# Reworking a helical minibinder against the kinase ROS

A phenylalanine near the end of the target chain stood out at this site, its ring met by side chains from both helices of a 75-residue minibinder. The target was the protein annotated as proto-oncogene tyrosine-protein kinase ROS from Rhizoctonia solani, or possibly one domain of it.

Target sequence: MDQSIRWAAPELLEGREAPTDKGDIYSLGMTILEVLTGSQPYAGIDALTALENIISGKLPERPEKYLPSGSKPADLLWSLLNDCWAYDPQQRPAAAKVQDKLGSLVAKFTQEFSAGV

Starting binder: NDEDEELKDFLKMIRKMIKRLSKKLKRYEKEVEDNDDDDDPEKKHYKRLLKILKYLMPLLIELYKFVKALLKMKQ

Predicted starting complex, target first:
């Protein structure tokens, strides 16, 4: 079954733009969410409603089980995902910035656990 | 104790992420291999995703090793 719609940026789904590196950053954010949660984006929501959410800019709900509010590294990861999902493609981070932020987040997770010891 | 359970739960979550990421990498590598048109936007799409996801894999593995070592030291 083709599940690419839930990972696709709104400008691609509306046919406003051909696939771009900025559309790929949007898809990357959805892929990271899927890796984190084990579920497709908009899990429990039917395909038509998921499409309508993407086109209207309504983002996935924050998965509190995996990214609890108030955890600094979890807040930063959620913020990075929201940046990847910016409705305007030009507001999305470049690939190198995403890589840098992911590396920094892993370091912050290790710092949090070390401080908790 | 409660701290050990939190570390064990976090370790389990990272292990699941590594498994899921590995499956996704294999699928995307196949999408690139099966498409011999280097100018196809679909192929470029998967190549860009692969680059960043391959970067993420060693970060998760190092985090897993760190938390596992931390849990062992607390025993």
């Amino acid at each position: 079954m083709d599940q690419s719609i839930r990972w696709a940026a709104p400008e691609l789904l509306e046919g406003r733009e051909a696939p771009t590196d900025k559309g790929d950053i949007y898809s990357l954010g959805m892929t990271i969410l899927e890796v984190l949660t084990g579920s497709q984006p908009y899990a429990g929501i039917d395909a038509l409603t998921a499409l309508e959410n993407i086109i209207s800019g309504k983002l996935p709900e924050r998965p509190e089980k995996y990214l609890p509010s108030g955890s600094k590294p979890a807040d930063l990861l959620w913020s990075l995902l929201n940046d990847c999902w910016a409705y305007d493609p030009q507001q999305r981070p470049a690939a190198a910035k995403v890589q840098d932020k992911l590396g920094s987040l892993v370091a912050k997770f290790t710092q949090e656990f070390s401080a908790g010891v | 104790n409660d701290e050990d359970e939190e570390l064990k739960d976090f370790l389990k979550m990272i292990r699941k992420m590594i498994k899921r990421l590995s499956k996704k990498l294999k699928r995307y590598e196949k999408e690139v291999e099966d498409n011999d048109d280097d100018d196809d936007p679909e192929k470029k799409h998967y190549k860009r995703l692969l680059k960043i996801l391959k970067y993420l894999m060693p970060l998760l593995i190092e985090l897993y090793k760190f938390v596992k070592a931390l849990l062992k030291m607390k025993q």

All structures here were computed, and every effect on binding was a prediction model's judgment of the interface, not a measurement.

The binder's first helix ran from that phenylalanine, F113, past the target's Y66 to V35 and E34. The second returned from the target's D24, across L28, Q99 and V106, to F113. The starting binder was the first running best.

## Round 1: Y28Q and L70Q

Glutamine replaced both Y28, which grazed the target's T31 from the first helix, and L70, which rested against the target's F113 and V117 from the second. By the model, this design was far less likely to bind, and it was dropped.

Q28 had no lasting contact, Q70 only brushed F113, and the binder's L53 lost the target's L28. A polar amide probably made a poor cover for the phenylalanine, although the cost could not be assigned to either substitution alone.

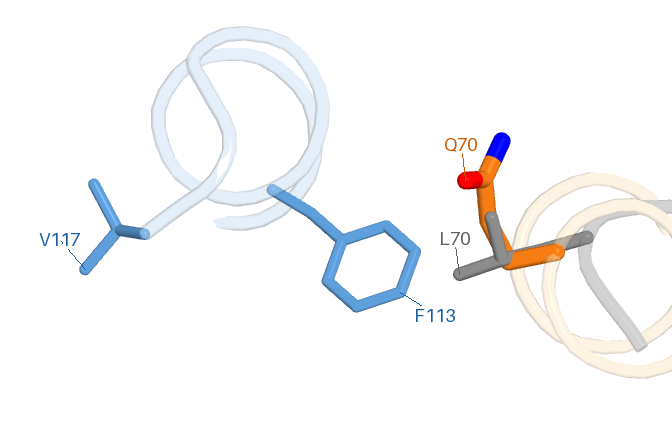
L70Q beside the target's F113 and V117, with the old side chain in gray, the new one in orange and target residues in blue. Here and below, any dashes link polar atoms that lie close in one sampled model; the discussion ignores those that don't recur across predictions.

## Round 2: M17L

In the middle of the first helix, M17 lay against the target's V35 and L36. Changing it to leucine was expected to reduce affinity sharply, so methionine stayed.

The model could no longer place the binder with confidence. Both residues are hydrophobic, which suggested a matter of shape: a flexible, unbranched methionine may settle where a shorter, forked leucine cannot.

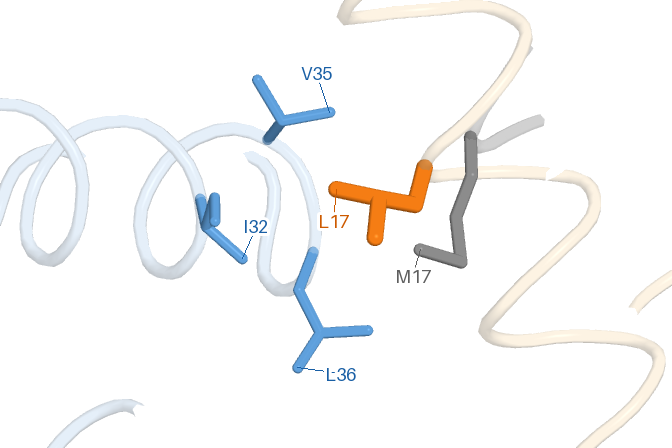
M17L with the target's I32, V35 and L36.

## Round 3: Y28Q and I52W

Y28Q again replaced the tyrosine skimming the target's T31, while tryptophan replaced I52, which sat among the target's L28, A95 and Q99. The pair made binding much less likely in the model and was set aside.

No reliable arrangement of the complex emerged. The indole may have been too large for the space around position 52, but Y28Q could also have contributed.

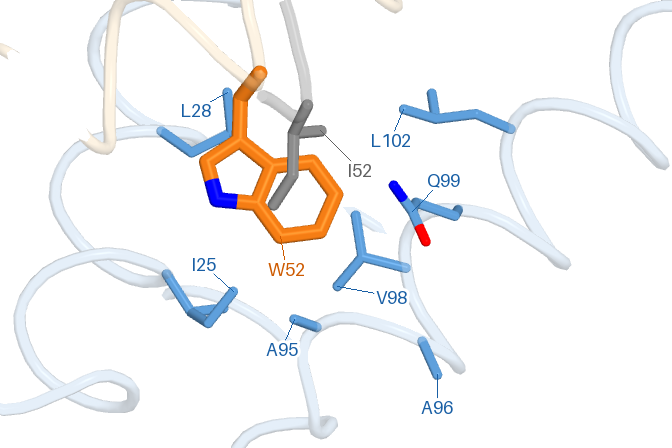
I52W among target residues including L28, A95, V98 and Q99.

## Round 4: L49F and L63M

Two leucines of the second helix changed together: L49, which touched the target's S27 and L28, and L63, which touched its V106. A large reduction in affinity was expected, and both leucines were retained.

F49 kept the old partners and reached the target's D24, while M63 lay against F109 instead of V106. The binder's P41 came away from the target's P19. Perhaps the larger ring lifted that end of the helix, though the two substitutions were not separated.

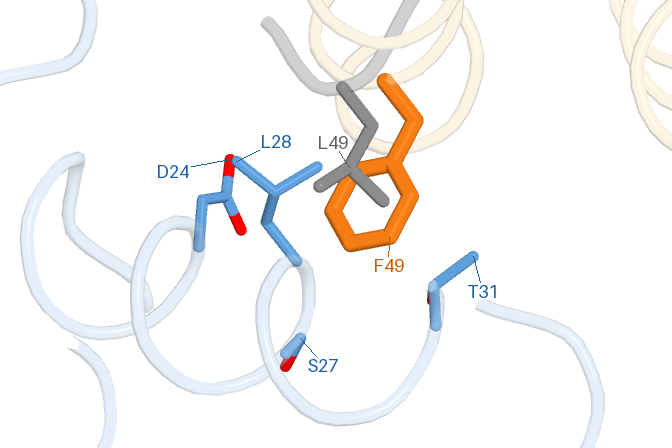
L49F with the target's D24, S27, L28 and T31.

## Round 5: L59I

The binder's L59, midway along the second helix, nestled against the target's L102, G103 and V106. With its isomer isoleucine there, the design was far less likely to bind, by the model, and the running best stood.

I59 reached L102 and V106 but missed G103. The binder's Y55 also lost its hydrogen bond to the target's Q99 backbone, and its R20 and P41 lost their packing against V35 and P19, respectively. Glycine leaves a hollow on a helix surface, which a side chain branching close to its backbone probably filled less well.

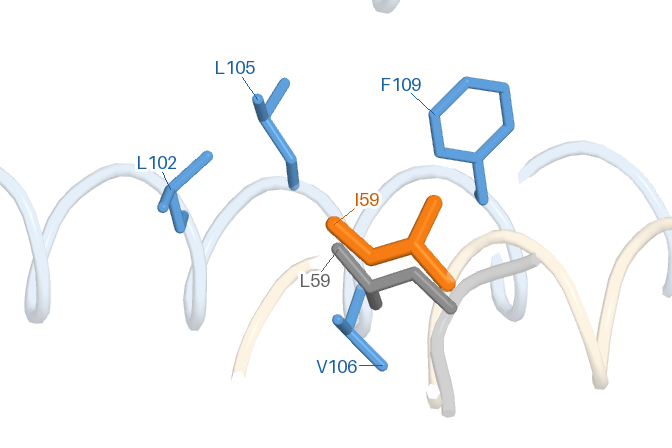
L59I, with the old binder laid onto the new pose, beside the target's L102, L105, V106 and F109.

## Round 6: E31K and M73K

Lysine replaced E31 in the first helix and M73 in the second, neither of which had a persistent contact with the target. The combination was expected to enhance affinity, and it became the running best.

Neither lysine engaged the target steadily, so the contacts did not explain the gain. The added positive charge, or an effect on the binder's own helices, might have mattered, and neither substitution could be credited alone.

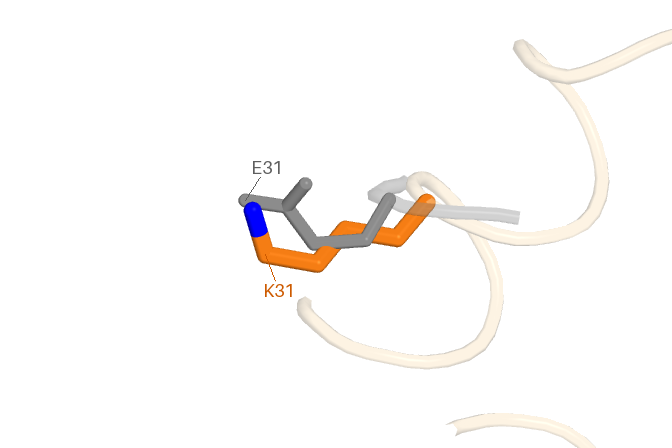
E31K, with no target residue near enough to be drawn.

## Round 7: R20W and Y55W

Tryptophan went into two positions that bonded to the target's backbone. The binder's R20 hydrogen-bonded to V35 and L36 and lay against V35 and G38, while its Y55 hydrogen-bonded to Q99 and leaned on Q99 and G103. The model judged the result much less likely to bind, and it was discarded.

The binder's placement was too uncertain to read new contacts. Plausibly, rigid indoles could not reproduce the bonds made by arginine's guanidinium and tyrosine's hydroxyl, though either change might have sufficed.

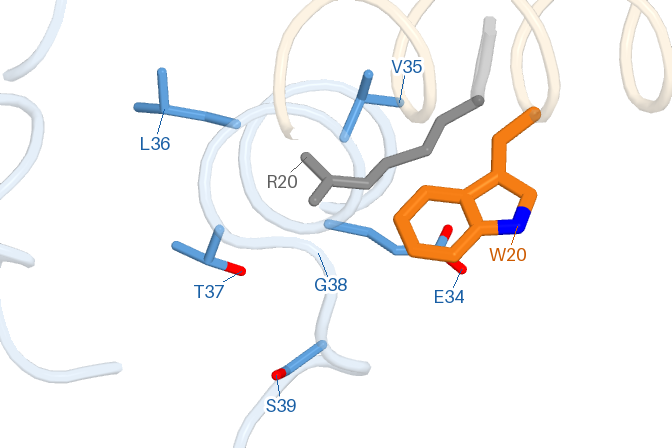
R20W beside the target's stretch from E34 to S39.

## Round 8: I52T

The binder's I52, then in contact with the target's L28, A95, V98 and Q99, became threonine. This design was more likely to bind, by the model, and I52T joined the two lysines in the running best.

T52 gave up A95 and V98 but stayed against L28 and Q99, adding a hydrogen bond to Q99. Nearby, the binder's L49 picked up the target's S27. Threonine keeps isoleucine's branching in a smaller side chain with a hydroxyl, which probably suited a spot bordered by both a leucine and a glutamine.

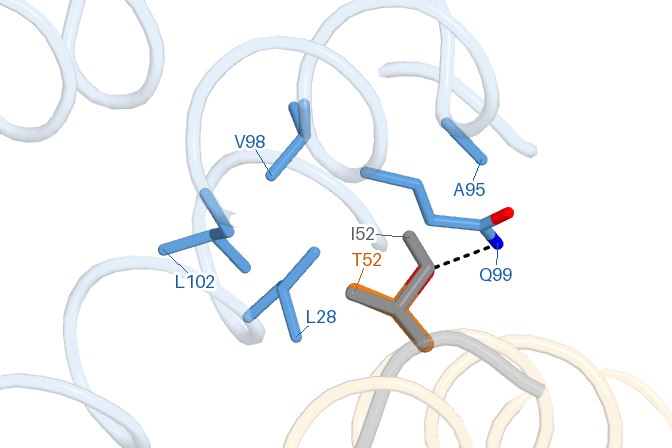
I52T with the target's L28, A95, V98, Q99 and L102.

## Round 9: M13F

Phenylalanine replaced M13, the first-helix residue lying against the target's Y66. Affinity was expected to fall steeply, and the change was not kept.

The model found no convincing way to seat this binder. Although aromatic rings can pair well, a stiff phenyl group may have been unable to adapt to this surface as methionine did.

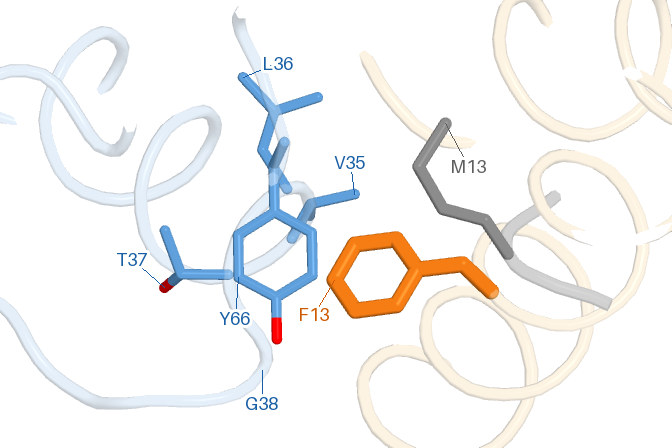
M13F with the target's Y66 and residues V35 to G38.

## Round 10: L59Y

Tyrosine took the place of L59 over the target's L102, G103 and V106. Binding became far less likely, according to the model, so leucine remained.

Y59 touched G103 and V106 but not L102, and the binder's Y55 lost its bond to the target's Q99 backbone. The long, flat ring apparently could not cover the patch as leucine had.

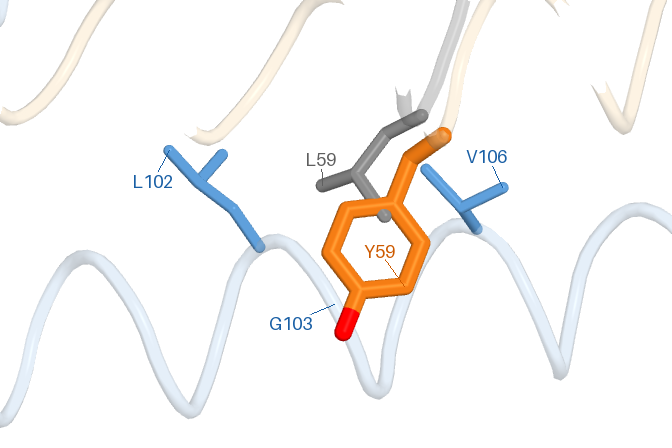
L59Y against the target's L102, G103 and V106.

## Round 11: L59Q

The same leucine, spanning the target's L102, G103 and V106, was changed to glutamine. This substitution was expected to reduce affinity greatly and was rejected.

Q59 made only glancing contact with G103 and V106. A new, distant hydrogen bond from the binder's H45 to the target's Q3 did not make up for it. Together with isoleucine and tyrosine, glutamine suggested that the patch needed both leucine's shape and its nonpolar surface.

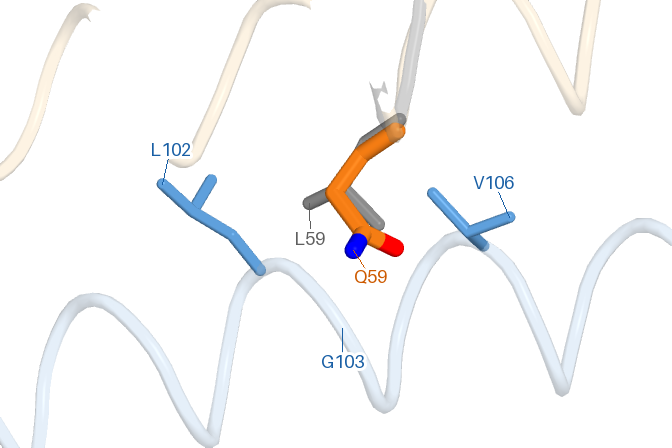
L59Q with the target's L102, G103 and V106.

## Round 12: L7I and L59Q

L7, which met the target's F113 from the first helix, became isoleucine, and glutamine again replaced L59 over the target's L102, G103 and V106. By the model, the design was less likely to bind than the running best, which was unchanged.

I7 still met F113, while Q59 held only V106. The binder's Y55 and V67 gained contact with the target's G103 and F113, respectively. The penalty was milder than for L59Q alone, perhaps because L7I let the helices settle differently.

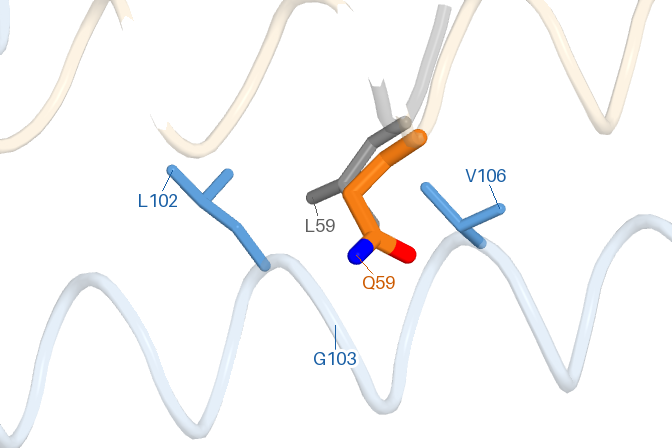
L59Q in the round 12 design, beside the target's L102, G103 and V106.

## Round 13: L21V

The binder's L21, resting on the target's V35, was shortened to valine. Reduced affinity was the expected result, and leucine was kept.

V21 still touched V35, but contacts shifted elsewhere. In the first helix, M13 gained the target's L36, and K24 gained T31 and V35. In the second, L49, L53 and L63 lost the target's S27, L28 and F109, respectively. The shorter side chain may have tipped the binder toward its first helix at the expense of the second.

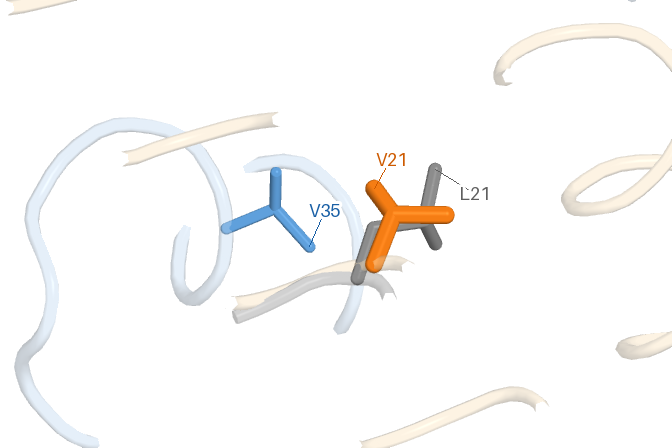
L21V next to the target's V35.

## Round 14: E6K

Near the binder's N-terminus, E6 had no stable contact with the target, and lysine reversed its charge. The model rated the design about as likely to bind as before, and the substitution was not carried forward.

K6 found no regular partner either, consistent with a position outside the interface. Extra positive charge did not appear to be a general benefit.

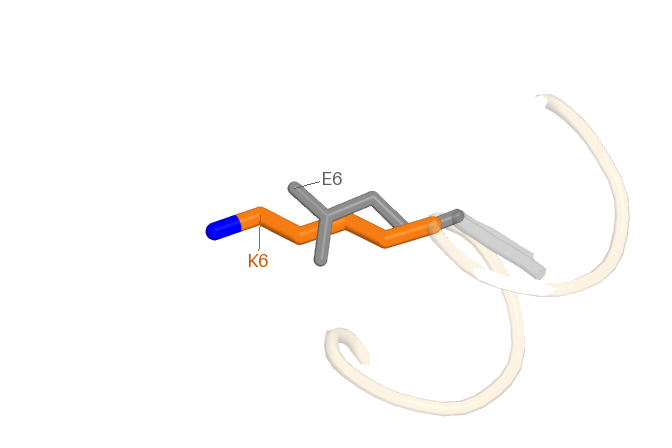
E6K, with no target residue close enough to show.

## Round 15: L56F and L59Q

Phenylalanine replaced L56, which only skimmed the target's L102, and glutamine replaced L59, one turn along, over L102, G103 and V106. Together they were expected to reduce affinity, and neither was adopted.

F56 made firmer contact with L102, but Q59 kept only V106, and the binder's Y55 lost its bond to the target's Q99 backbone. The loss was smaller than with L59Q alone, so the ring may have partly covered the surface that L59 had vacated.

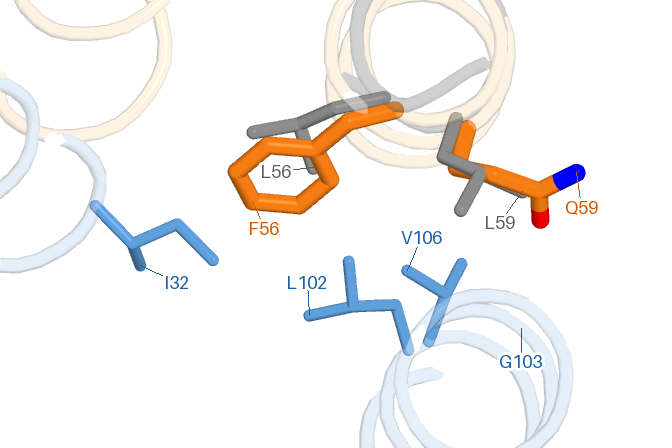
L56F and L59Q with the target's I32, L102, G103 and V106.

## Round 16: Y46Q

Early in the second helix, Y46 made no sustained contact with the target. Replacing it with glutamine left the design far less likely to bind, by the model, and tyrosine stayed.

Q46 merely brushed the target's D2, which did not explain so large an effect. The tyrosine may have supported the binder's own fold.

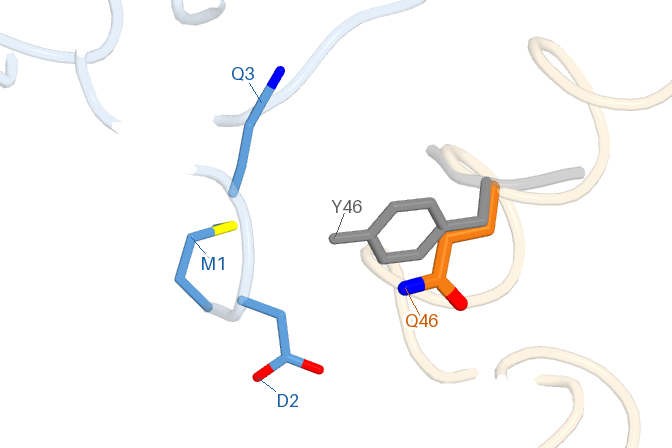
Y46Q near the target's M1, D2 and Q3.

## The final design and what the target favored

The best design overall came from round 8 and carried E31K, I52T and M73K. By the model, it was far more likely to bind than the starting binder.

Final binder: NDEDEELKDFLKMIRKMIKRLSKKLKRYEKKVEDNDDDDDPEKKHYKRLLKTLKYLMPLLIELYKFVKALLKKKQ

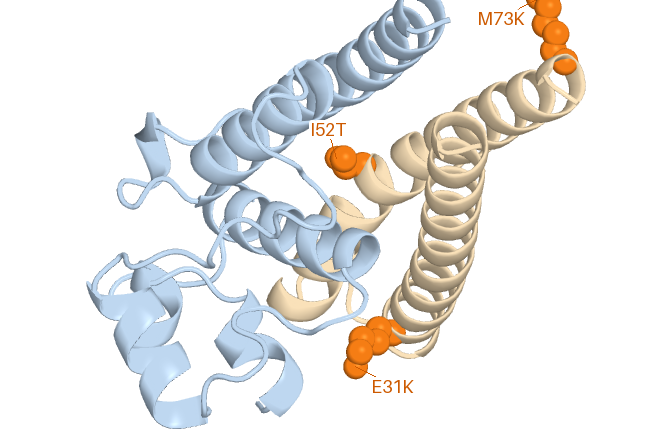
The whole final complex, with the target in pale blue, the binder in pale orange and the side chains changed by E31K, I52T and M73K as orange spheres.

The predictions favored closely fitted hydrophobic side chains along both helices. The clearest case was leucine at binder position 59, over the target's L102, G103 and V106. On the first helix, they favored methionine at 13 against the target's Y66, methionine at 17 against V35 and L36, and leucine at 21 against V35. The binder's L49 and L53 covered the target's L28, its L63 met F109, and its L7, F10, F66 and L70 gathered around F113, though none of these was changed alone.

Polar residues bordered that core. Threonine was preferred at binder position 52, where it could hydrogen-bond to the target's Q99. The best design also kept R20 and Y55 bonded to the target's backbone, K24 in a salt bridge with its E34, and H45 and R48 paired with its D24. Lysines at 31 and 73 were favored as a pair, for reasons the contacts did not reveal.

The predictions argued against polar, aromatic or beta-branched replacements at binder position 59, against stiffer substitutes for the interface methionines, and against shortening L21. They also favored keeping the binder's Y46, a reminder that a residue with no steady partner on the target was not necessarily free to change.